User: The target is a carrier domain-containing protein from Gammaproteobacteria: MNEGQVIELVKEVLVSDLDEITLETELNEDNWDSLAVVTFIALVNEKYDVVFPADKAIMAETVKDLLI

The starting nanobody, numbered sequentially along its chain, is: QVQLVESGGGVVQPGRSLRLSCAASGSISSLDMIGWYRQAPGKQRELVASIVVAINKLNYADSVKGRFTISRDNSKNTMYLQMNSLKPEDTAVYYCYALLFRTDPGGKKGFSEYWGQGTQVTVSS

A model of the two together, with the target as the first chain:
């Protein structure tokens, strides 16, 4: 996955349709709860046929941390 | 700790159907994600279908949409994959999968992943 692909998936997960999502966007307890994390993992697996590491998803603190 | 056991695999002709079952040793309604993955020879493991449990959101790989249906029976702690209109390219080992997030003592985030041992599905004329 590239930067644009990750940003697009995060936008879909956060339902943050018109706000700017960038690599520096914070993922915190308010927006990156267990539901968001599992939704992201499911979308990555579905769209790119990749098993995304759960530890990387749950521990991410910015969108950039999802670039693995 | 959750144990997952798949059953229902086999050898079938193209166009036929199979139903896979995955029995869990614990409550599946308390898990965060459940699903099915598959791995064909020489290929990477890929998603087939999943359920985001809390909101019952179903997700499917494009290659199986309209042909496969994931479902569950919480009272039996079992999930299913109904595979219709099977094609030779569906030949793979199918794995049951579950994900559980947890908060460890002291408030630390953690997670557990559970994989079944896999069941072979072979579609051949």
């Amino acid at each position: 996955m590239n930067e644009g692909q990750v940003i697009e998936l995060v936008k879909e997960v956060l339902v943050s349709d018109l706000d700017e999502i960038t690599l520096e966007t914070e993922l915190n307890e308010d927006n990156w709860d267990s539901l968001a994390v599992v939704t992201f993992i499911a979308l990555v697996n579905e769209k790119y046929d990749v098993v995304f590491p759960a530890d990387k998803a749950i521990m991410a603190e910015t969108v950039k941390d999802l670039l693995i | 700790q959750v144990q997952l056991v798949e059953s229902g695999g086999g050898v079938v002709q193209p166009g036929r159907s199979l139903r896979l079952s995955c029995a869990a040793s614990g409550s599946i309604s308390s898990l965060d994600m459940i699903g099915w993955y598959r791995q064909a020879p020489g290929k990477q493991r890929e998603l087939v279908a999943s359920i985001v449990v809390a909101i019952n959101k179903l997700n499917y790989a494009d290659s199986v949409k309209g042909r496969f249906t994931i479902s569950r029976d919480n009272s039996k702690n079992t999930m299913y994959l109904q595979m219709n209109s099977l094609k030779p390219e569906d030949t793979a080992v199918y794995y049951c999968y579950a994900l559980l997030f947890r908060t460890d003592p002291g408030g630390k985030k953690g997670f557990s992943e559970y994989w079944g041992q896999g069941t072979q599905v072979t579609v051949s004329s």

Expert: All structures and binding outcomes here come from computational models of the complex, not from measurements.

User: Does the variant with Asp32Tyr, Ile55Leu and Phe101Ile bind more tightly or more loosely than the starting design?

Expert: More loosely, by prediction. The substitutions fall in CDR1, CDR2 and CDR3 respectively. Neither design settles into a reliable position on the target, so contacts cannot explain the decline.

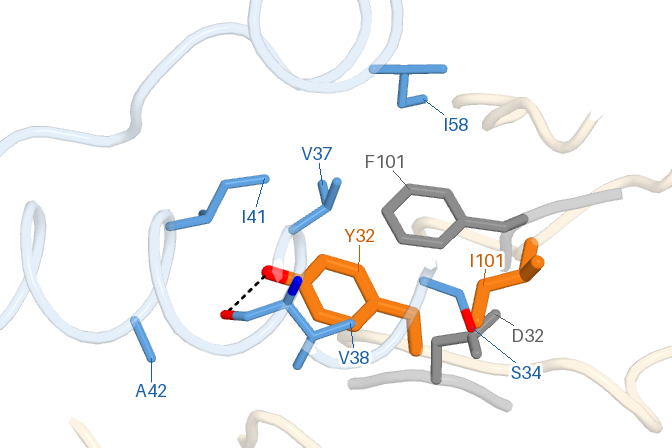
Phe101Ile and Asp32Tyr near target Ser34, Val37, Val38 and Ile58, with old side chains gray, new ones orange and target residues blue. Only one of the repeated predictions is pictured each time, with dashes for its possible hydrogen bonds; some don't hold up in repeat predictions, and the text doesn't count them.

User: What do Phe101Ile and Lys109Ala, both in CDR3, do to binding?

Expert: Nothing notable; predicted binding holds steady. An aromatic ring and a positive charge are removed, but the nanobody's placement remains uncertain. The starting design stays.

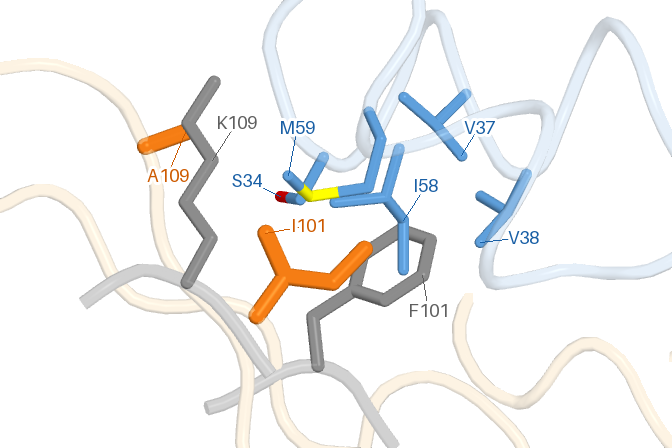
Phe101Ile and Lys109Ala beside target Ser34, Val37, Ile58 and Met59.

User: Which binds more tightly, the starting design or a variant with Asp32Val, Met33Val and Phe101Ile?

Expert: The starting design, in the models. Two neighboring CDR1 residues become short, branched and nonpolar, but with no dependable binding position there are no contacts to compare.

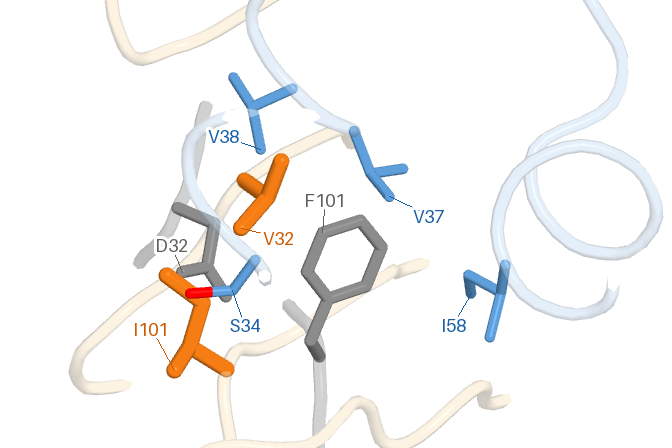
Phe101Ile and Asp32Val near target Ser34, Val37, Val38 and Ile58.

User: Does Phe111Tyr improve binding?

Expert: No, predicted binding is on a par. Adding a hydroxyl to this CDR3 ring leaves the complex just as poorly defined, and the substitution is not kept.

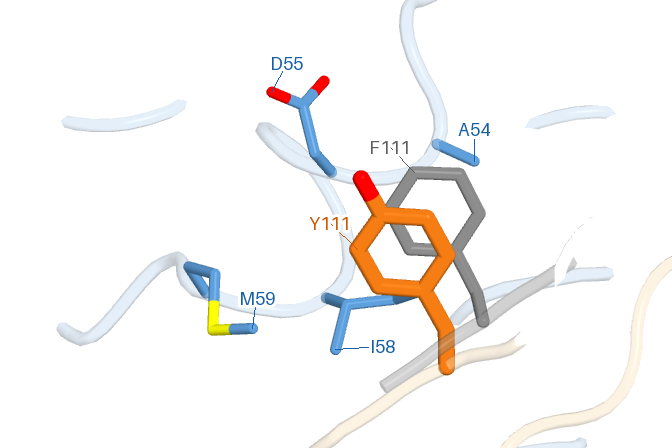
Phe111Tyr alongside target Ala54, Asp55, Ile58 and Met59.

User: With Phe101Ile alone, is binding tighter or looser?

Expert: Tighter, by prediction, making this the best design so far. The nanobody now takes a well-defined position, with Ile101 against the target's helical residues Ser34, Val37 and Ile58. A compact, branched side chain probably fits this largely nonpolar patch better than a broad ring. The earlier variants containing Ile101 showed no gain, which suggests that their other substitutions offset it.

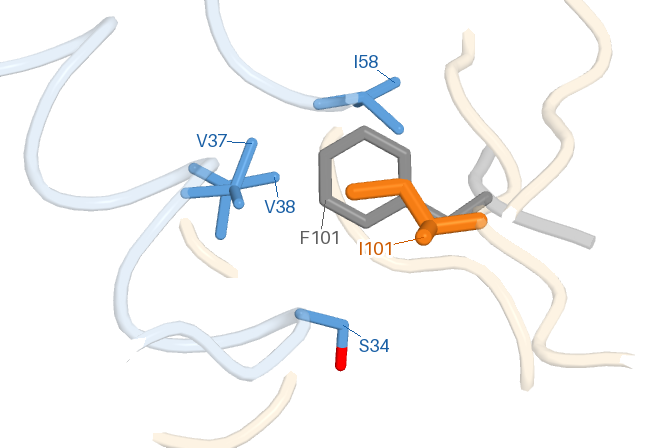
Phe101Ile with target Ser34, Val37, Val38 and Ile58.

User: What does Ile101Ala do to that design?

Expert: It greatly weakens predicted binding, and the defined placement disappears. Alanine's single methyl group probably cannot span target Ser34, Val37 and Ile58 as isoleucine does. Ile101 stays.

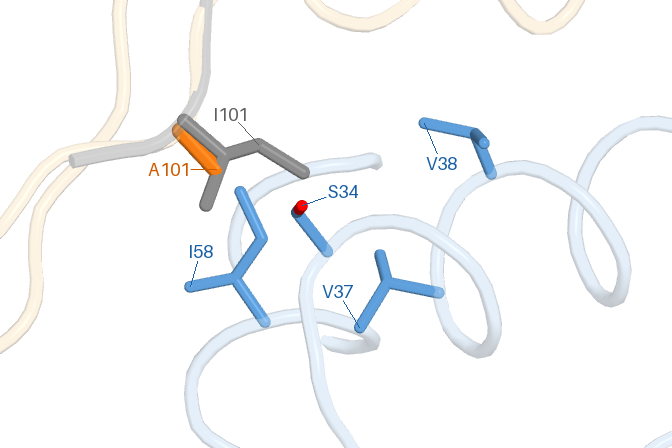
Ile101Ala facing target Ser34, Val37, Val38 and Ile58.

User: Which binds more tightly, the Leu99His variant or the best design so far?

Expert: The best design so far, by a wide predicted margin. Leu99 in CDR3 rests on target Ala54, whereas the histidine variant has no reliable position. A rigid, polar ring may be a poor partner for that small nonpolar side chain.

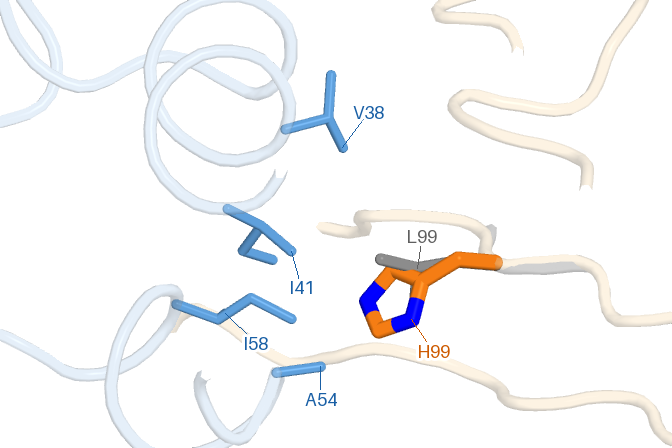
Leu99His, overlaid on the earlier design's pose, near target Val38, Ile41, Ala54 and Ile58.

User: Does combining Leu99Tyr with Phe111His improve binding?

Expert: No, predicted binding declines sharply. Before the change, Leu99 meets target Ala54 and Phe111 covers target Asp55, Ile58 and Met59; afterward, the placement is uncertain. Both substitutions bring polar groups to hydrophobic contacts, so either could be responsible.

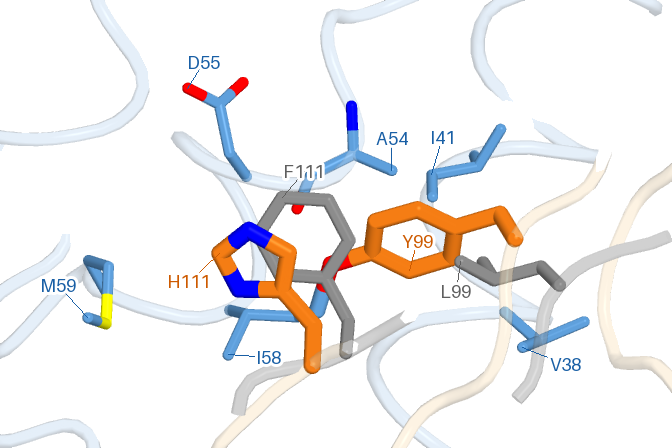
Phe111His and Leu99Tyr near target Ala54, Asp55, Ile58 and Met59.

User: Is a variant with Asp32Trp, Ala54Val and Phe111Tyr a tighter or looser binder?

Expert: Far looser, in the models, with no settled position. In the best design so far, binder Asp32 hydrogen-bonds to target Ser34, binder Ala54 in CDR2 grazes target Leu35, and Phe111 lies on target Asp55, Ile58 and Met59. All three side chains grow, so crowding or the loss of that hydrogen bond could contribute.

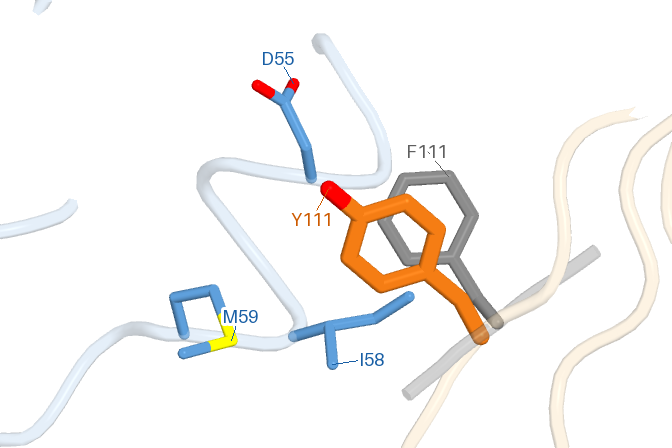
Phe111Tyr next to target Asp55, Ile58 and Met59.

User: What does Lys109Leu do?

Expert: It weakens predicted binding severely, leaving the nanobody without a clear placement. Lys109 hydrogen-bonds to the backbone of target Trp32 while lying against target Ile58. Leucine has no side-chain donor, which may matter in this design.

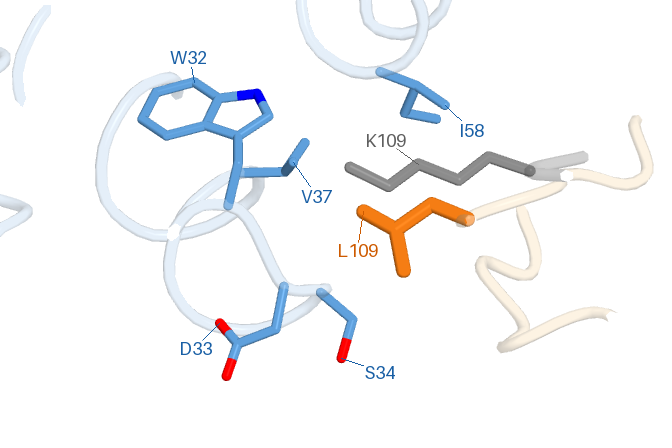
Lys109Leu near target Trp32, Asp33 and Ile58.

User: Compare the best design so far with a variant carrying Val52Ile, Gly110Ala and Phe111Leu. Which binds more tightly?

Expert: The variant, by prediction, and all three substitutions carry forward. In CDR2, Val52 reaches only target Val38, while the longer Ile52 also meets Thr39 and Ala42. Leu111 keeps target Asp55 and Ile58, trading Met59 for Ala54. Position 110 has no lasting contact either way. Broader coverage of the helix by Ile52 is a plausible cause, though this variant does not isolate it.

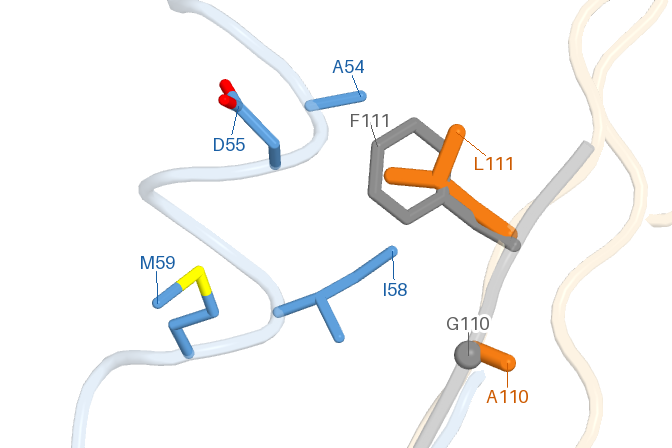
Phe111Leu and Gly110Ala beside target Ala54, Asp55, Ile58 and Met59.

User: Does Asn56Gly together with Lys109Leu improve on that?

Expert: No, predicted binding is about equal, and neither is kept. Position 56 in CDR2 makes no stable contact before or after. Leu109 retains target Ile58 but loses lysine's contact with Asp33 and its hydrogen bond to the Trp32 backbone. Meanwhile, binder Lys108 gains a salt bridge to target Glu61, which may compensate. The cost of Lys109Leu thus seems to depend on the surrounding sequence.

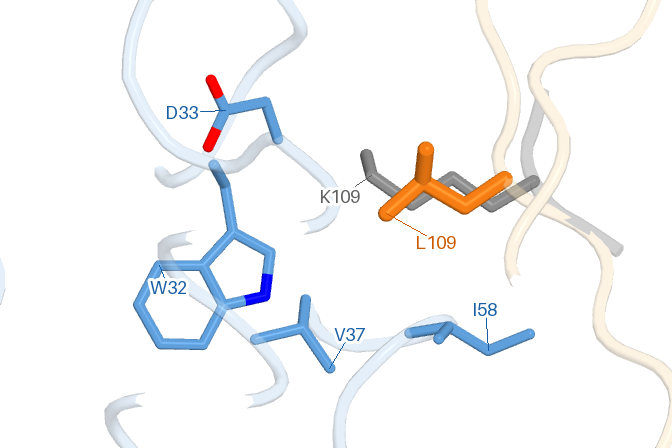
Lys109Leu with target Trp32, Asp33, Val37 and Ile58.

User: With Ile28Leu and Leu31Phe, is binding tighter or looser?

Expert: Tighter, in the models, so this becomes the best design so far. Neither CDR1 position holds a contact with the target before or after. An effect on loop shape is possible, but the contacts do not explain the gain.

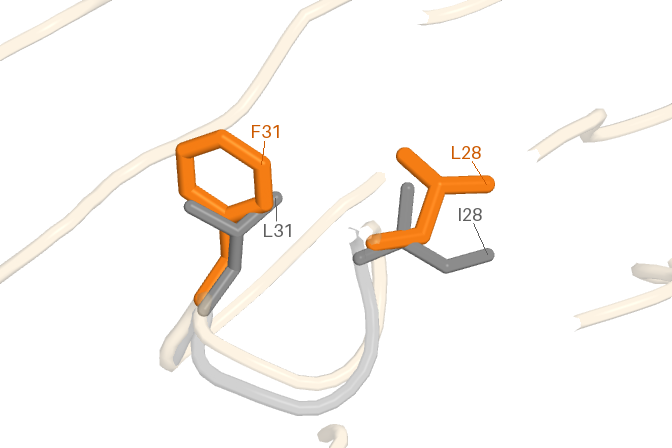
Ile28Leu and Leu31Phe, with no target residue close enough to be drawn.

User: What do Arg102Tyr and Leu111Phe do?

Expert: They strengthen predicted binding, and both carry forward. The restored Phe111 keeps target Asp55 and Ile58 and exchanges Ala54 for Met59, whose flexible side chain often suits an aromatic ring. Position 102 in CDR3 has no persistent contact as either residue, and binder Tyr37 loses its contact with target Val51. The gain cannot be assigned to one substitution.

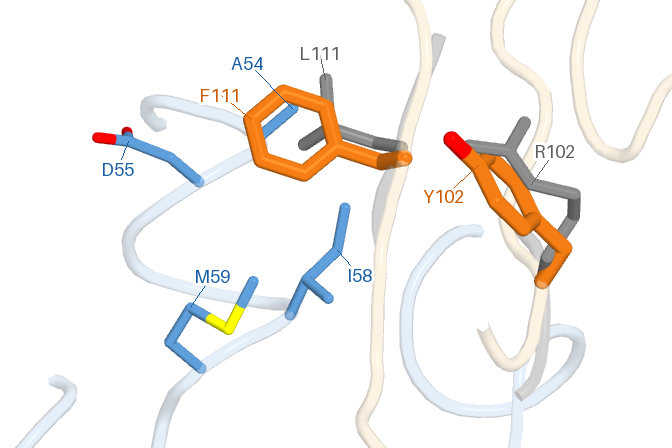
Leu111Phe and Arg102Tyr near target Ala54, Asp55, Ile58 and Met59.

User: Which binds more tightly, a variant with Leu58Thr and Ile101Val or the best design so far?

Expert: The best design so far is predicted to. Val101 still touches target Ser34 and Ile58 but no longer reaches Val37. Binder position 58 in CDR2 has no regular contact in either form. The shorter side chain at 101 is the likelier cause, in line with the alanine result, though Leu58Thr may contribute.

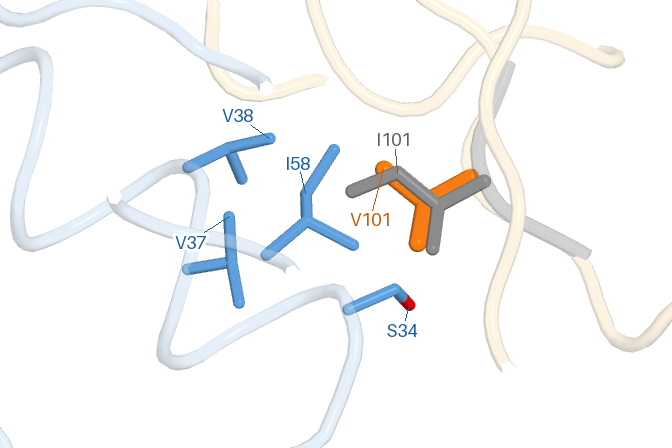
Ile101Val facing target Ser34, Val37, Val38 and Ile58.

User: Does reverting two positions, with Ile52Val and Tyr102Arg, improve binding?

Expert: No, predicted binding declines. Ile52 here covers target Val38 and Thr39, while valine reaches only Val38. That again suggests the extra carbon is useful, although position 102 could act indirectly despite making no stable contact.

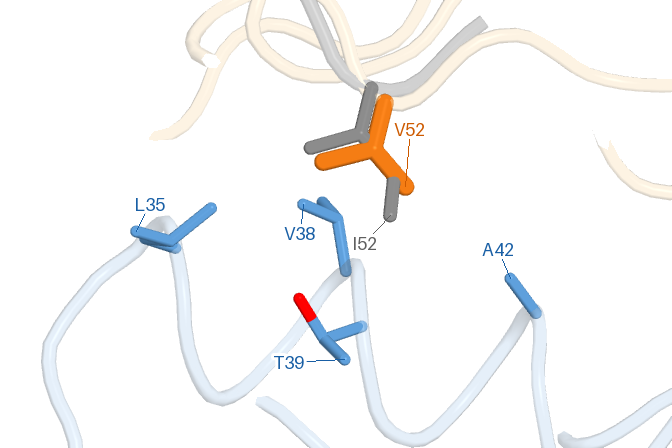
Ile52Val beside target Leu35, Val38, Thr39 and Ala42.

User: Is a variant with Tyr97Val, Leu99Tyr and Ala110Val tighter or looser?

Expert: Much looser, by prediction. All three CDR3 positions lose their contacts: Leu99's with target Ala54, and the glancing ones of Tyr97 with Ala54 and Ala110 with Met59. Phe111 shifts off target Asp55 and Met59 onto Ala54. Binder Tyr37 and Ile52 gain target Val51 and Ala42 respectively, apparently without making up the loss. A ring at 99 may displace the loop, but the other substitutions could too.

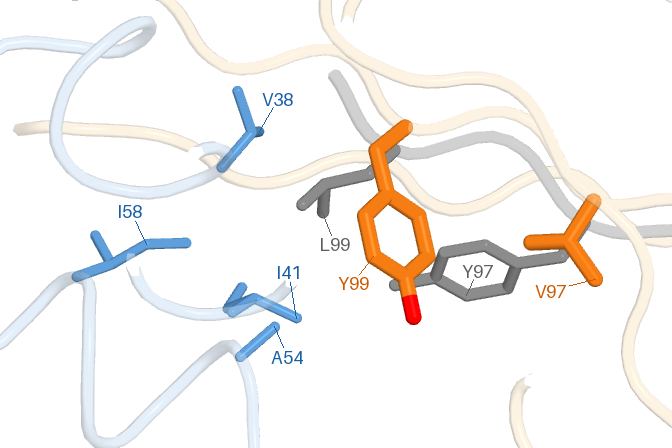
Leu99Tyr and Tyr97Val near target Val38, Ile41, Ala54 and Ile58.

User: What do Leu58His and Phe111Arg do?

Expert: They weaken predicted binding substantially. Arg111 keeps only target Ile58, giving up Asp55 and Met59, and forms no salt bridge with Asp55 despite its positive charge. Binder position 58 remains without a steady contact, so lost hydrophobic coverage at 111 is the more likely explanation.

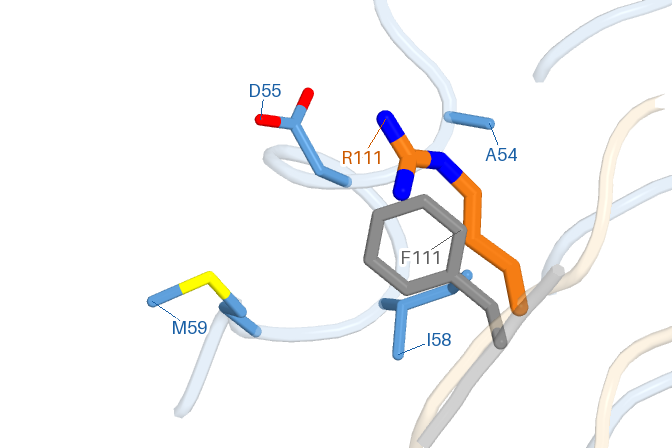
Phe111Arg alongside target Ala54, Asp55, Ile58 and Met59.

User: Which binds more tightly, the Lys109Phe variant or the best design so far?

Expert: The best design so far, by a large predicted margin. Lys109 now lies against target Ile58 and hydrogen-bonds to its backbone. Phenylalanine touches Ile58 and Asp33 but cannot make that bond, and binder Asp62 ends up near the like-charged target Asp49. Both effects may hurt.

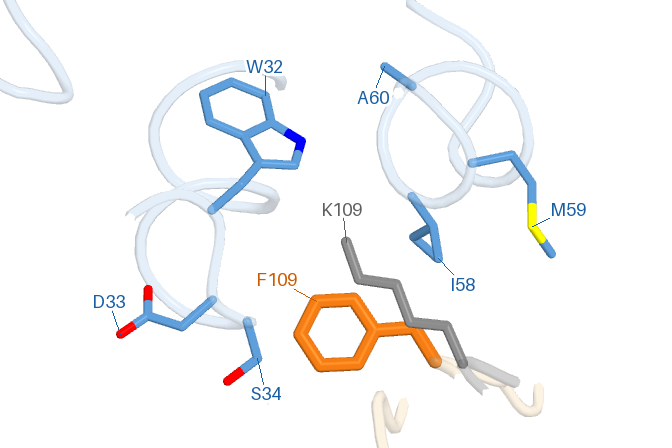
Lys109Phe near target Trp32, Asp33, Ile58 and Met59.

User: Which design is best overall?

Expert: The one that adds Ile28Leu, Leu31Phe, Val52Ile, Phe101Ile, Arg102Tyr and Gly110Ala to the starting nanobody. It has a well-defined modelled interface and is predicted to bind far better than the start.

Its sequence is: QVQLVESGGGVVQPGRSLRLSCAASGSLSSFDMIGWYRQAPGKQRELVASIIVAINKLNYADSVKGRFTISRDNSKNTMYLQMNSLKPEDTAVYYCYALLIYTDPGGKKAFSEYWGQGTQVTVSS

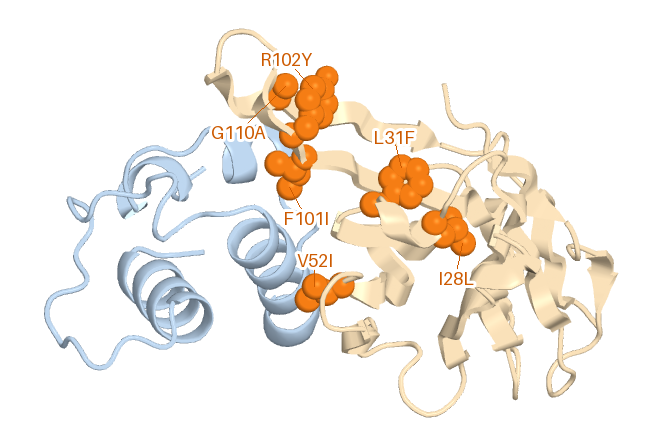
The whole final complex, with the target pale blue, the binder pale orange and side chains that differ from the start as orange spheres.

User: What does this target want from a binder?

Expert: The predictions favor well-fitted hydrophobic side chains against its helices. In CDR3, that means isoleucine at 101 across target Ser34, Val37 and Ile58, leucine at 99 on Ala54, and phenylalanine at 111 over Asp55, Ile58 and Met59, where leucine also appears workable. In CDR2, isoleucine at 52 covers target Val38 and Thr39.

Around these, binder Met33 meets target Val38 and Ile41, Ile55 meets Leu35, and Asn59 meets Ala42. Hydrogen bonds run from binder Asp32 to target Ser34, from the backbone of framework Leu47 to target Asn45, and from Lys109 to the backbone of target Ile58. Lysine is the safest choice at 109, though leucine is tolerated in one setting.

The models argue against shrinking 101 or restoring its ring, placing polar rings at 99, and putting phenylalanine at 109. More tentatively, since these changes come in combinations, they disfavor valine at 52, histidine or arginine at 111, and hydrophobic replacements for Asp32.